Interviewer: The target is a putative mismatch repair protein.

Target sequence: MEGYYEIKDKHPDYLLIFRKADFCEMYANDAAIASKVLNIDIRKQTHGHGQTLLMIRFPCNELDNHLTKLIRSGIRVALCE

Starting minibinder: NNSGKIMIIQLEDVLKFAERVGAKVKKFALKNGFSDEKAEEIAQDAIDKVIKIILKLTRAGVRVEDVKDESFLQ

In silico complex, binder last:
């Protein structure tokens, strides 16, 4: 998450998917877009200093299906490990 | 912690290639007596499968350009 904005600044045209062990996470506006396309419930996660960030999380074994849906919807995606 | 590698999925190349495979699959299905509706269903399923295969290969380190040159179909 702390690296999210750094990577997003370098790749503004891509939705970023972060692989965290057995789960994949997406944040902020990327999460909002993907939540609508994939029908995954969006979450609000509170971090230090009281900041709230939109997030979705899904098991990595669902990654191929979700990527396929995003690609067929015309969405550019970057996978960050 | 060098695991911060970023894998960019080039949408246009992957989708375009998968759609070309789908078109060939539809043509084959029509030649084998399937209706237009059924041939289209078979083609759409093939497109999904090709995208998934490319994604798996990309994560295993196989370049999309190697697949895009249609060596996969020969």
């Amino acid at each position: 998450m702390e690296g999210y904005y750094e990577i997003k600044d370098k790749h503004p045209d891509y939705l970023l998917i972060f692989r965290k062990a057995d789960f994949c996470e997406m944040y902020a506006n990327d999460a909002a877009i993907a939540s609508k396309v994939l029908n995954i419930d969006i979450r609000k996660q509170t971090h230090g200093h009281g900041q709230t960030l939109l997030m979705i999380r899904f098991p990595c074994n669902e990654l191929d299906n979700h990527l396929t849906k995003l690609i067929r919807s015309g969405i550019r995606v970057a996978l960050c490990e | 912690n060098n695991s911060g590698k970023i894998m960019i999925i080039q949408l246009e190349d992957v989708l375009k290639f998968a759609e070309r495979v789908g078109a060939k699959v539809k043509k084959f299905a029509l030649k084998n007596g399937f209706s237009d509706e059924k041939a289209e269903e078979i083609a759409q399923d093939a497109i999904d499968k090709v995208i998934k295969i490319i994604l798996k290969l990309t994560r295993a380190g196989v370049r999309v350009e190697d697949v895009k040159d249609e060596s996969f179909l020969q």

Designer: Every structure here, and every gain, loss or lack of change in binding, is computed rather than measured.

Interviewer: What happens when the starting binder takes the mutations I6M and I51Y?

Designer: The pair is predicted to weaken binding, so the starting design remains the parent. Its loop residue Ile6 rests against target Ile7 and Cys80, while Ile51, in its second helix, meets target Thr68, Ile71 and Arg72. The variant cannot be placed reliably on the target. A bulky tyrosine may fit poorly there, but neither mutation can be singled out.

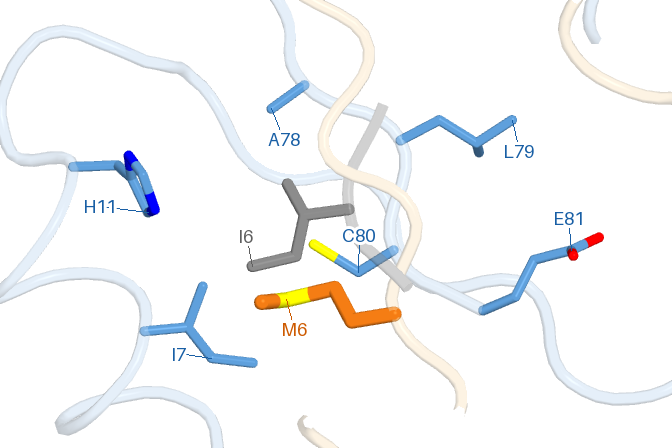
Binder I6M, with the old side chain gray, the new one orange, and target residues including Ile7 and Cys80 blue. Only one of the repeated predictions is pictured each time, with dashes for its possible hydrogen bonds; the text counts only contacts that most of the models share.

Interviewer: How about M7K with L11F?

Designer: Together they are predicted to strengthen binding greatly, and this variant becomes the parent. Binder Leu11 touched target Ile71, whereas the larger Phe11 reaches target Leu67 and Leu79 and makes a backbone hydrogen bond with Val77. In the binder's strand, position 7 switches its backbone partner from target Leu79 to Glu81, and Ile9 takes over the pairing with Leu79. Binder Gln10 also gains contacts with target His11 and Tyr14. The strand seems to slide into a better register, though this variant cannot divide the credit between the mutations.

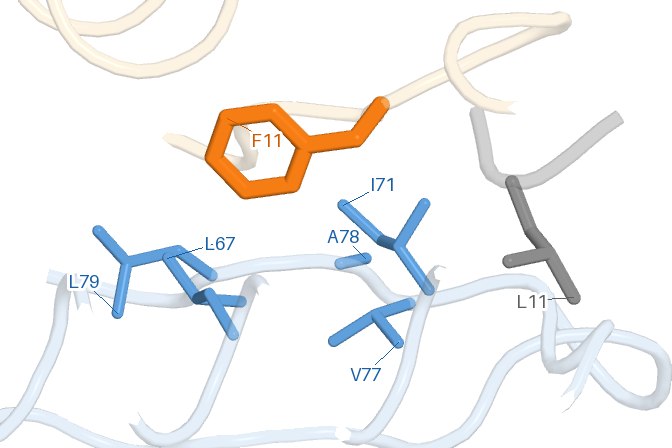
Binder L11F near target Leu67, Ile71, Val77 and Leu79, with the old binder overlaid on the new pose.

Interviewer: What do Q44E and T58G do?

Designer: They are predicted to weaken binding, and neither is kept. Both lie in the binder's second helix. Position 44 trades a hydrogen bond to target Arg72 for a salt bridge, while position 58 has no lasting target contact in either form. Glycine tends to destabilize helices, which could outweigh the new charge pair, but the effects are not separated here.

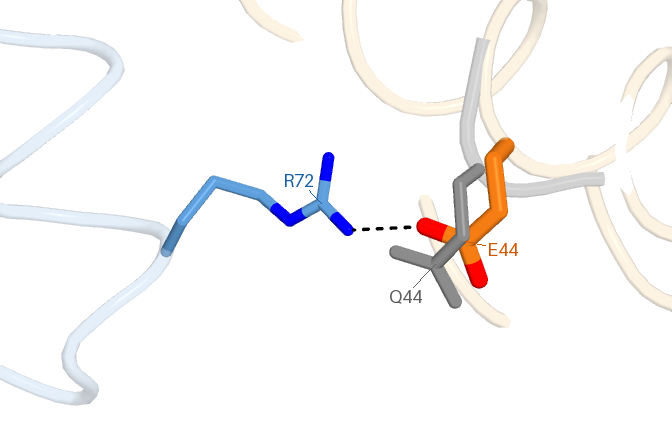
Binder Q44E beside target Arg72.

Interviewer: And V14W, in the loop after the binder's strand?

Designer: That is predicted to weaken binding sharply, so valine stays. Binder Val14 leans on target Ile71, but tryptophan finds no stable partner, and binder Phe11 loses its contact with target Leu79. The large ring probably cannot use valine's space and disturbs the neighboring packing.

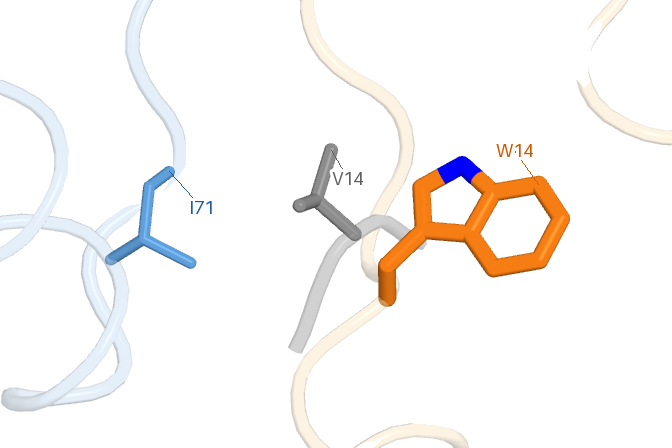
Binder V14W beside target Ile71.

Interviewer: What does I9R do within the strand?

Designer: Binding is predicted to weaken, and the parent keeps Ile9. Arginine preserves the backbone hydrogen bond with target Leu79 and adds a salt bridge to target Glu81, but gives up isoleucine's side-chain contact with Leu79. That nonpolar fit appears to be worth more than the charge pair.

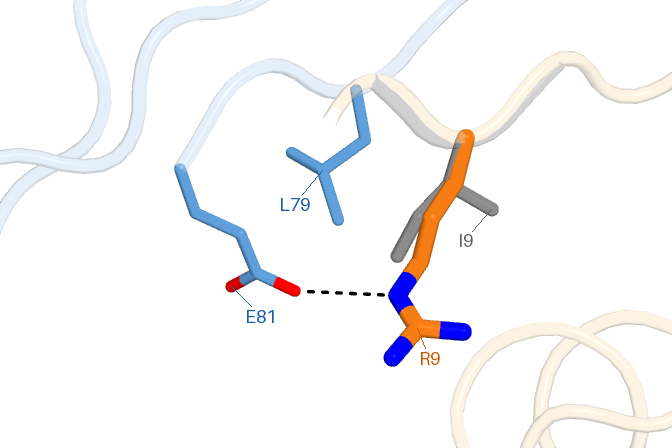
Binder I9R with target Leu79 and Glu81.

Interviewer: How does L15N fare, in the binder's first helix?

Designer: It is predicted to strengthen binding and is carried forward. Leu15 lay against target Arg72, while Asn15 sits against target Ile71 and hydrogen-bonds to its backbone. Elsewhere, binder Lys56 gains a salt bridge with target Asp64, although binder Glu12 lets go of target Tyr14 and Arg76, and binder Val14 eases away from Ile71. A short amide that can satisfy a backbone group plausibly suits this spot better than a purely nonpolar side chain.

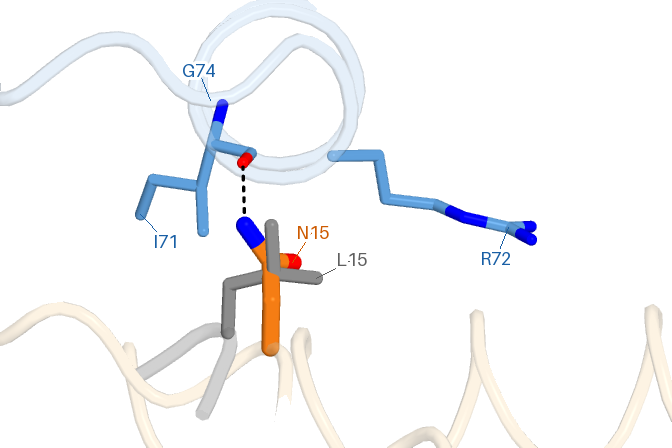
Binder L15N with target Ile71, Arg72 and Gly74.

Interviewer: What about I9L?

Designer: This mutation is predicted to weaken binding and is dropped. Leucine keeps the backbone bond to target Leu79 but loses the side-chain contact. Binder Arg59 also parts from target Leu79 and Glu81, and the bridge from binder Lys56 to target Asp64 disappears. Since leucine and arginine both fall short, isoleucine's shape seems to matter: it branches close to the backbone, which generally suits a strand.

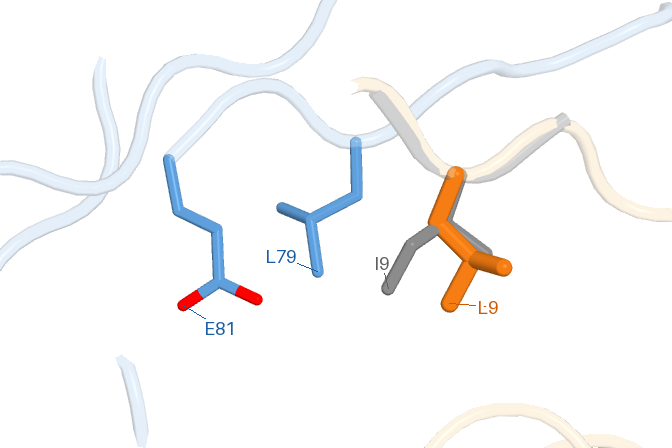
Binder I9L with target Leu79 and Glu81.

Interviewer: And D45N, in the second helix?

Designer: Predicted binding is essentially unchanged, so the parent stands. Neither aspartate nor asparagine at binder position 45 holds on to the target, which probably explains why removing the charge matters so little. Binder Lys7 picks up a contact with target Glu81, without evident benefit.

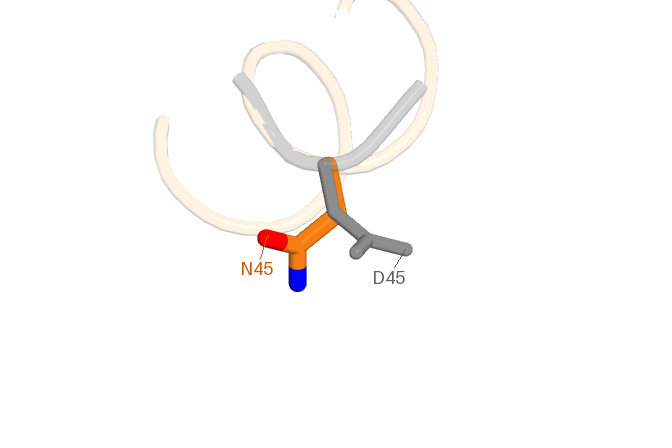
Binder D45N, with no target residue near enough to be drawn.

Interviewer: What comes of combining K7M and F11R?

Designer: The combination is predicted to weaken binding severely and is set aside. In the parent, Lys7 pairs with the backbone of target Glu81, and Phe11 nestles against target Leu67 and Leu79 while bonding to the Val77 backbone. The variant has no dependable bound arrangement, so its contacts cannot show which mutation is responsible.

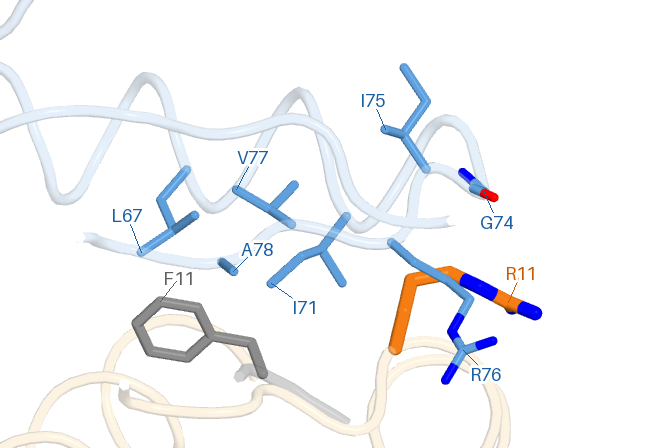
Binder F11R near target Leu67, Ile71 and Val77, with the variant overlaid on the parent's pose.

Interviewer: What about F11R alone?

Designer: By itself it is predicted to weaken binding greatly, so Phe11 stays. The binder's placement again becomes uncertain, this time with Lys7 intact. The likely reason is that target Leu67 and Leu79 offer a greasy surface, which suits an aromatic ring but cannot compensate for burying a charge.

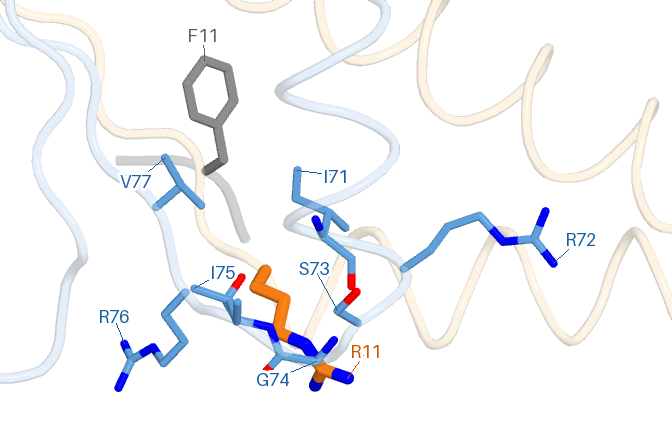
Binder F11R superimposed on the parent's pose, near target Ile71, Arg76 and Val77.

Interviewer: And F11R together with V14I?

Designer: A large weakening of binding is predicted here too, and neither mutation is kept. Binder Val14 only grazes target Ile71 in the parent, and the variant's position is too uncertain to assign new contacts. A slightly larger side chain at 14 evidently does not make up for losing the ring at 11.

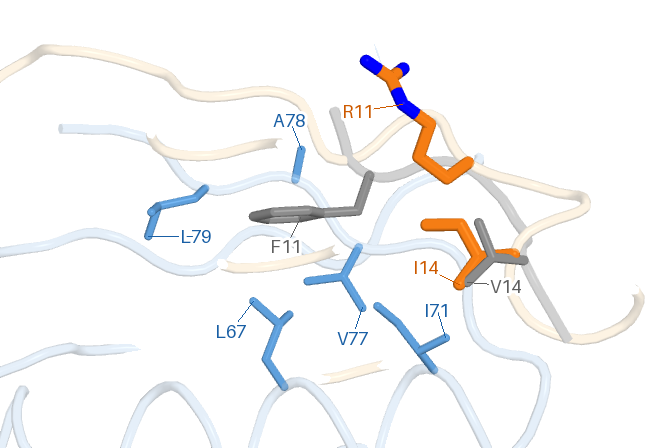
Binder F11R and V14I overlaid on the parent's pose, with target Leu67, Ile71, Val77 and Leu79.

Interviewer: What does K7M do on its own?

Designer: It is predicted to weaken binding substantially, so lysine remains. The backbone bond to target Glu81 survives, but binder Lys52 leaves target Thr68 and binder Lys56 loses its bridge to Asp64. Binder Glu12 and Val14 regain their earlier contacts. Lysine's positive charge may be useful near the acidic Glu81, although no salt bridge appears between them, and the local contacts do not explain so large an effect.

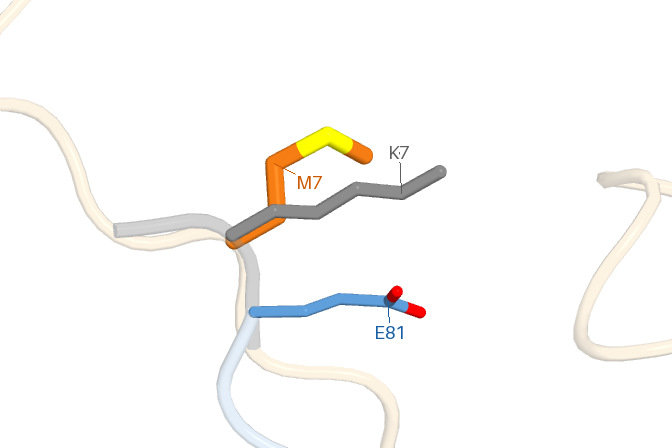
Binder K7M beside target Glu81.

Interviewer: How does F11R with I53T turn out?

Designer: This variant is predicted to bind far more weakly, leaving the parent as it is. Ile53, in the binder's second helix, has no persistent target contact in the parent, and the variant has no trustworthy placement. Since F11R alone does similar damage, little can be learned about the threonine.

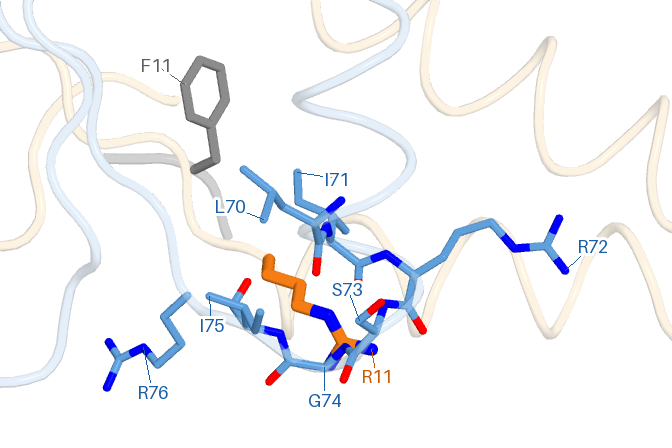
Binder F11R near target Leu70, Ile71 and Arg76, with the variant superimposed on the parent's pose.

Interviewer: What about F11Y?

Designer: Tyrosine is predicted to strengthen binding, making this the new parent. Like phenylalanine, it lies against target Leu67 and Leu79 and bonds to the Val77 backbone. Around it, binder Lys7 settles against target Glu81, binder Asp48 meets Thr68, and binder Lys52 moves from Thr68 to Asp64. Binder Leu55 loses target Ile71, and binder Arg59 loses its bridge to Glu81. The ring preserves the nonpolar fit, but the added hydroxyl has no identified partner, so the gain may come from these wider adjustments.

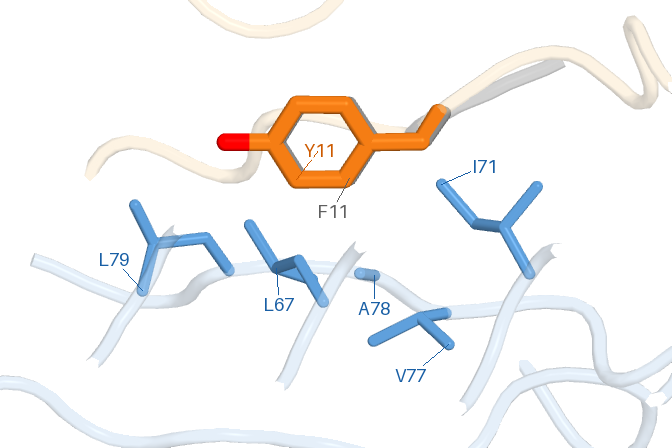
Binder F11Y with target Leu67, Ile71, Val77 and Leu79.

Interviewer: With Tyr11 in the binder, what is the effect of K7M?

Designer: It is again predicted to weaken binding greatly and is not adopted. Lys7 both touches target Glu81 and pairs with its backbone, whereas Met7 merely brushes target Leu79. Binder Tyr11 gains a contact with target Ile71, but binder Asn15 loses its hydrogen bond there and binder Lys52 leaves Asp64. Position 7 seems to influence how the whole binder sits.

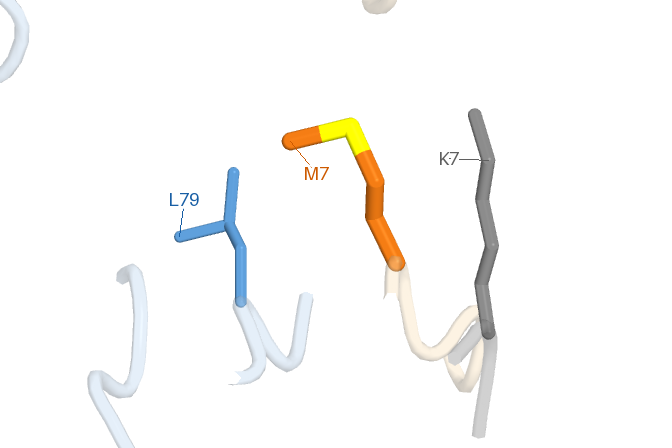
Binder K7M near target Leu79, with the old binder overlaid on the new pose.

Interviewer: And L55S, in the second helix?

Designer: Binding is predicted to stay about level, and the parent keeps leucine. Binder Leu55 touches target Asp64 and Leu67, while the smaller serine retains only Leu67. New contacts from binder Tyr11 to target Val77 and from binder Lys56 to target Asp64 may compensate. A large nonpolar side chain appears dispensable here.

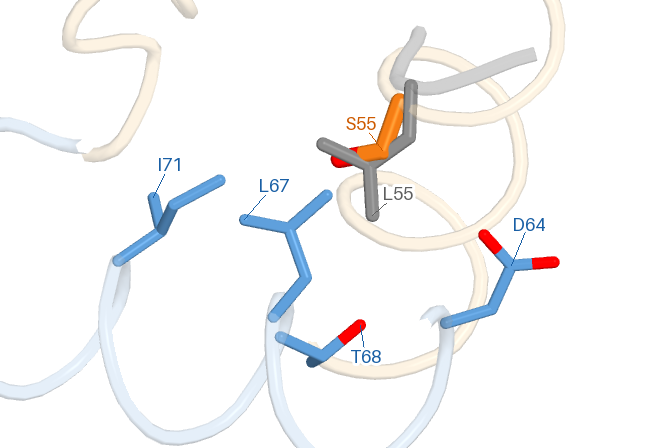
Binder L55S with target Asp64, Leu67, Thr68 and Ile71.

Interviewer: What happens with K7M plus F17V?

Designer: They are predicted to weaken binding, so both are left out. Met7 keeps the backbone bond with target Glu81 but loses lysine's additional contact there. Binder Tyr11 separates from target Leu79 and binder Asn15 loses its bond to Ile71, while binder Glu12 and Val14 reach target Tyr14 and Ile71, respectively. The loss is milder than with K7M alone, but position 17, in the binder's first helix, has no consistent target contact either way, so the reason is unclear.

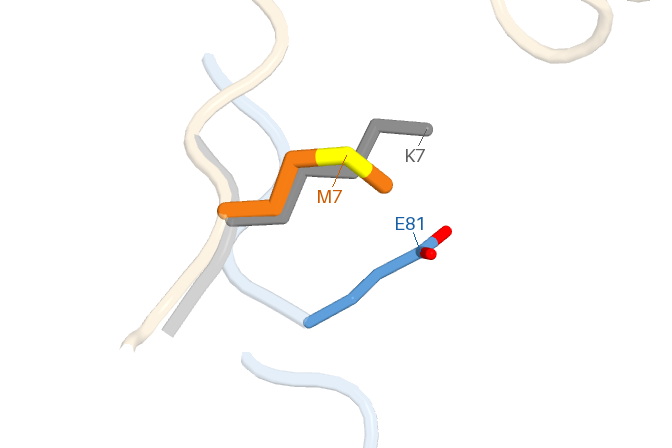
Binder K7M next to target Glu81.

Interviewer: And K7M plus D13K?

Designer: That pair is predicted to weaken binding sharply and is not carried forward. The binder's loop residue Asp13 skims target Arg76, while Lys13 has no settled partner. The binder also shifts: its Met7 pairs with target Leu79 and its Lys5 with Glu81, as in the starting design. Binder Ile9 loses its backbone bond to Leu79, and binder Gln10 loses target His11 and Tyr14. This fits the idea that Lys7 favors the newer register. Repulsion between Lys13 and Arg76 is possible, but K7M is already costly alone.

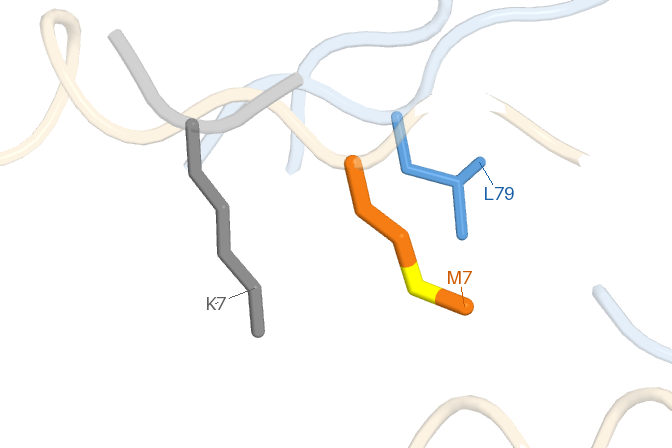
Binder K7M beside target Leu79, with the old binder superimposed on the new pose.

Interviewer: What does N15L do?

Designer: Restoring leucine is predicted to weaken binding, so Asn15 stays. Leucine touches target Ile71 and Arg72, but its side chain cannot hydrogen-bond to the Ile71 backbone. Binder Tyr11 trades target Leu79 for Ile71, and binder Asp48 and Lys52 lose their contacts with target Thr68 and Asp64. Gains elsewhere, such as binder Ile8 meeting target Cys80, apparently do not compensate, which supports a role for asparagine's hydrogen bond.

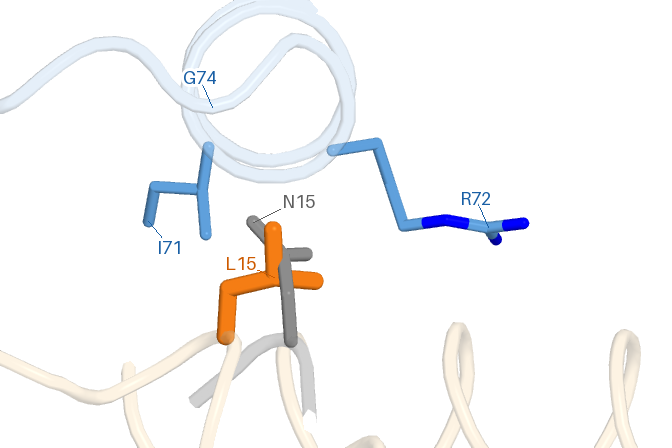
Binder N15L with target Ile71, Arg72 and Gly74.

Interviewer: Which design comes out best overall?

Designer: The one carrying M7K, L11Y and L15N relative to the start. It is predicted to bind far more strongly than the starting design, and its interface is modelled with confidence.

Its sequence is: NNSGKIKIIQYEDVNKFAERVGAKVKKFALKNGFSDEKAEEIAQDAIDKVIKIILKLTRAGVRVEDVKDESFLQ

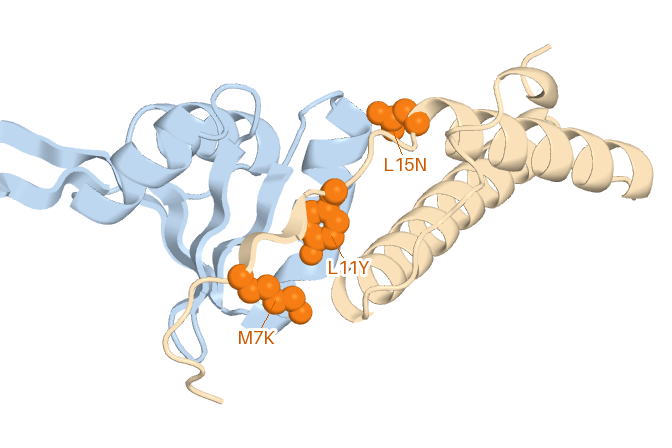
The whole final complex, with the target pale blue, the binder pale orange, and side chains that differ from the start as orange spheres.

Interviewer: So what does this target want from a binder?

Designer: The predictions favor a strand and adjoining loop whose positions 7, 9 and 11 pair with the backbones of target Glu81, Leu79 and Val77. They prefer lysine over methionine at 7, isoleucine at 9 to lie against Leu79, and an aromatic ring at 11 to cover Leu67 and Leu79, with tyrosine ahead of phenylalanine. At binder position 15 they favor asparagine, which can hydrogen-bond to the backbone of target Ile71.

The binder's second helix completes the modelled interface. Its Ile47 and Ile51 supply nonpolar contact around target Thr68, Ile71 and Arg72, its Asp48 pairs with Arg72, and its Lys56 and Arg59 pair with target Asp64, though none of these binder residues is varied alone. Asparagine at 45 and serine at 55 are tolerated.

The predictions most strongly disfavor arginine at binder position 11, methionine at 7 and tryptophan at 14. They also argue against giving up the close nonpolar fit at 9, even in exchange for a salt bridge.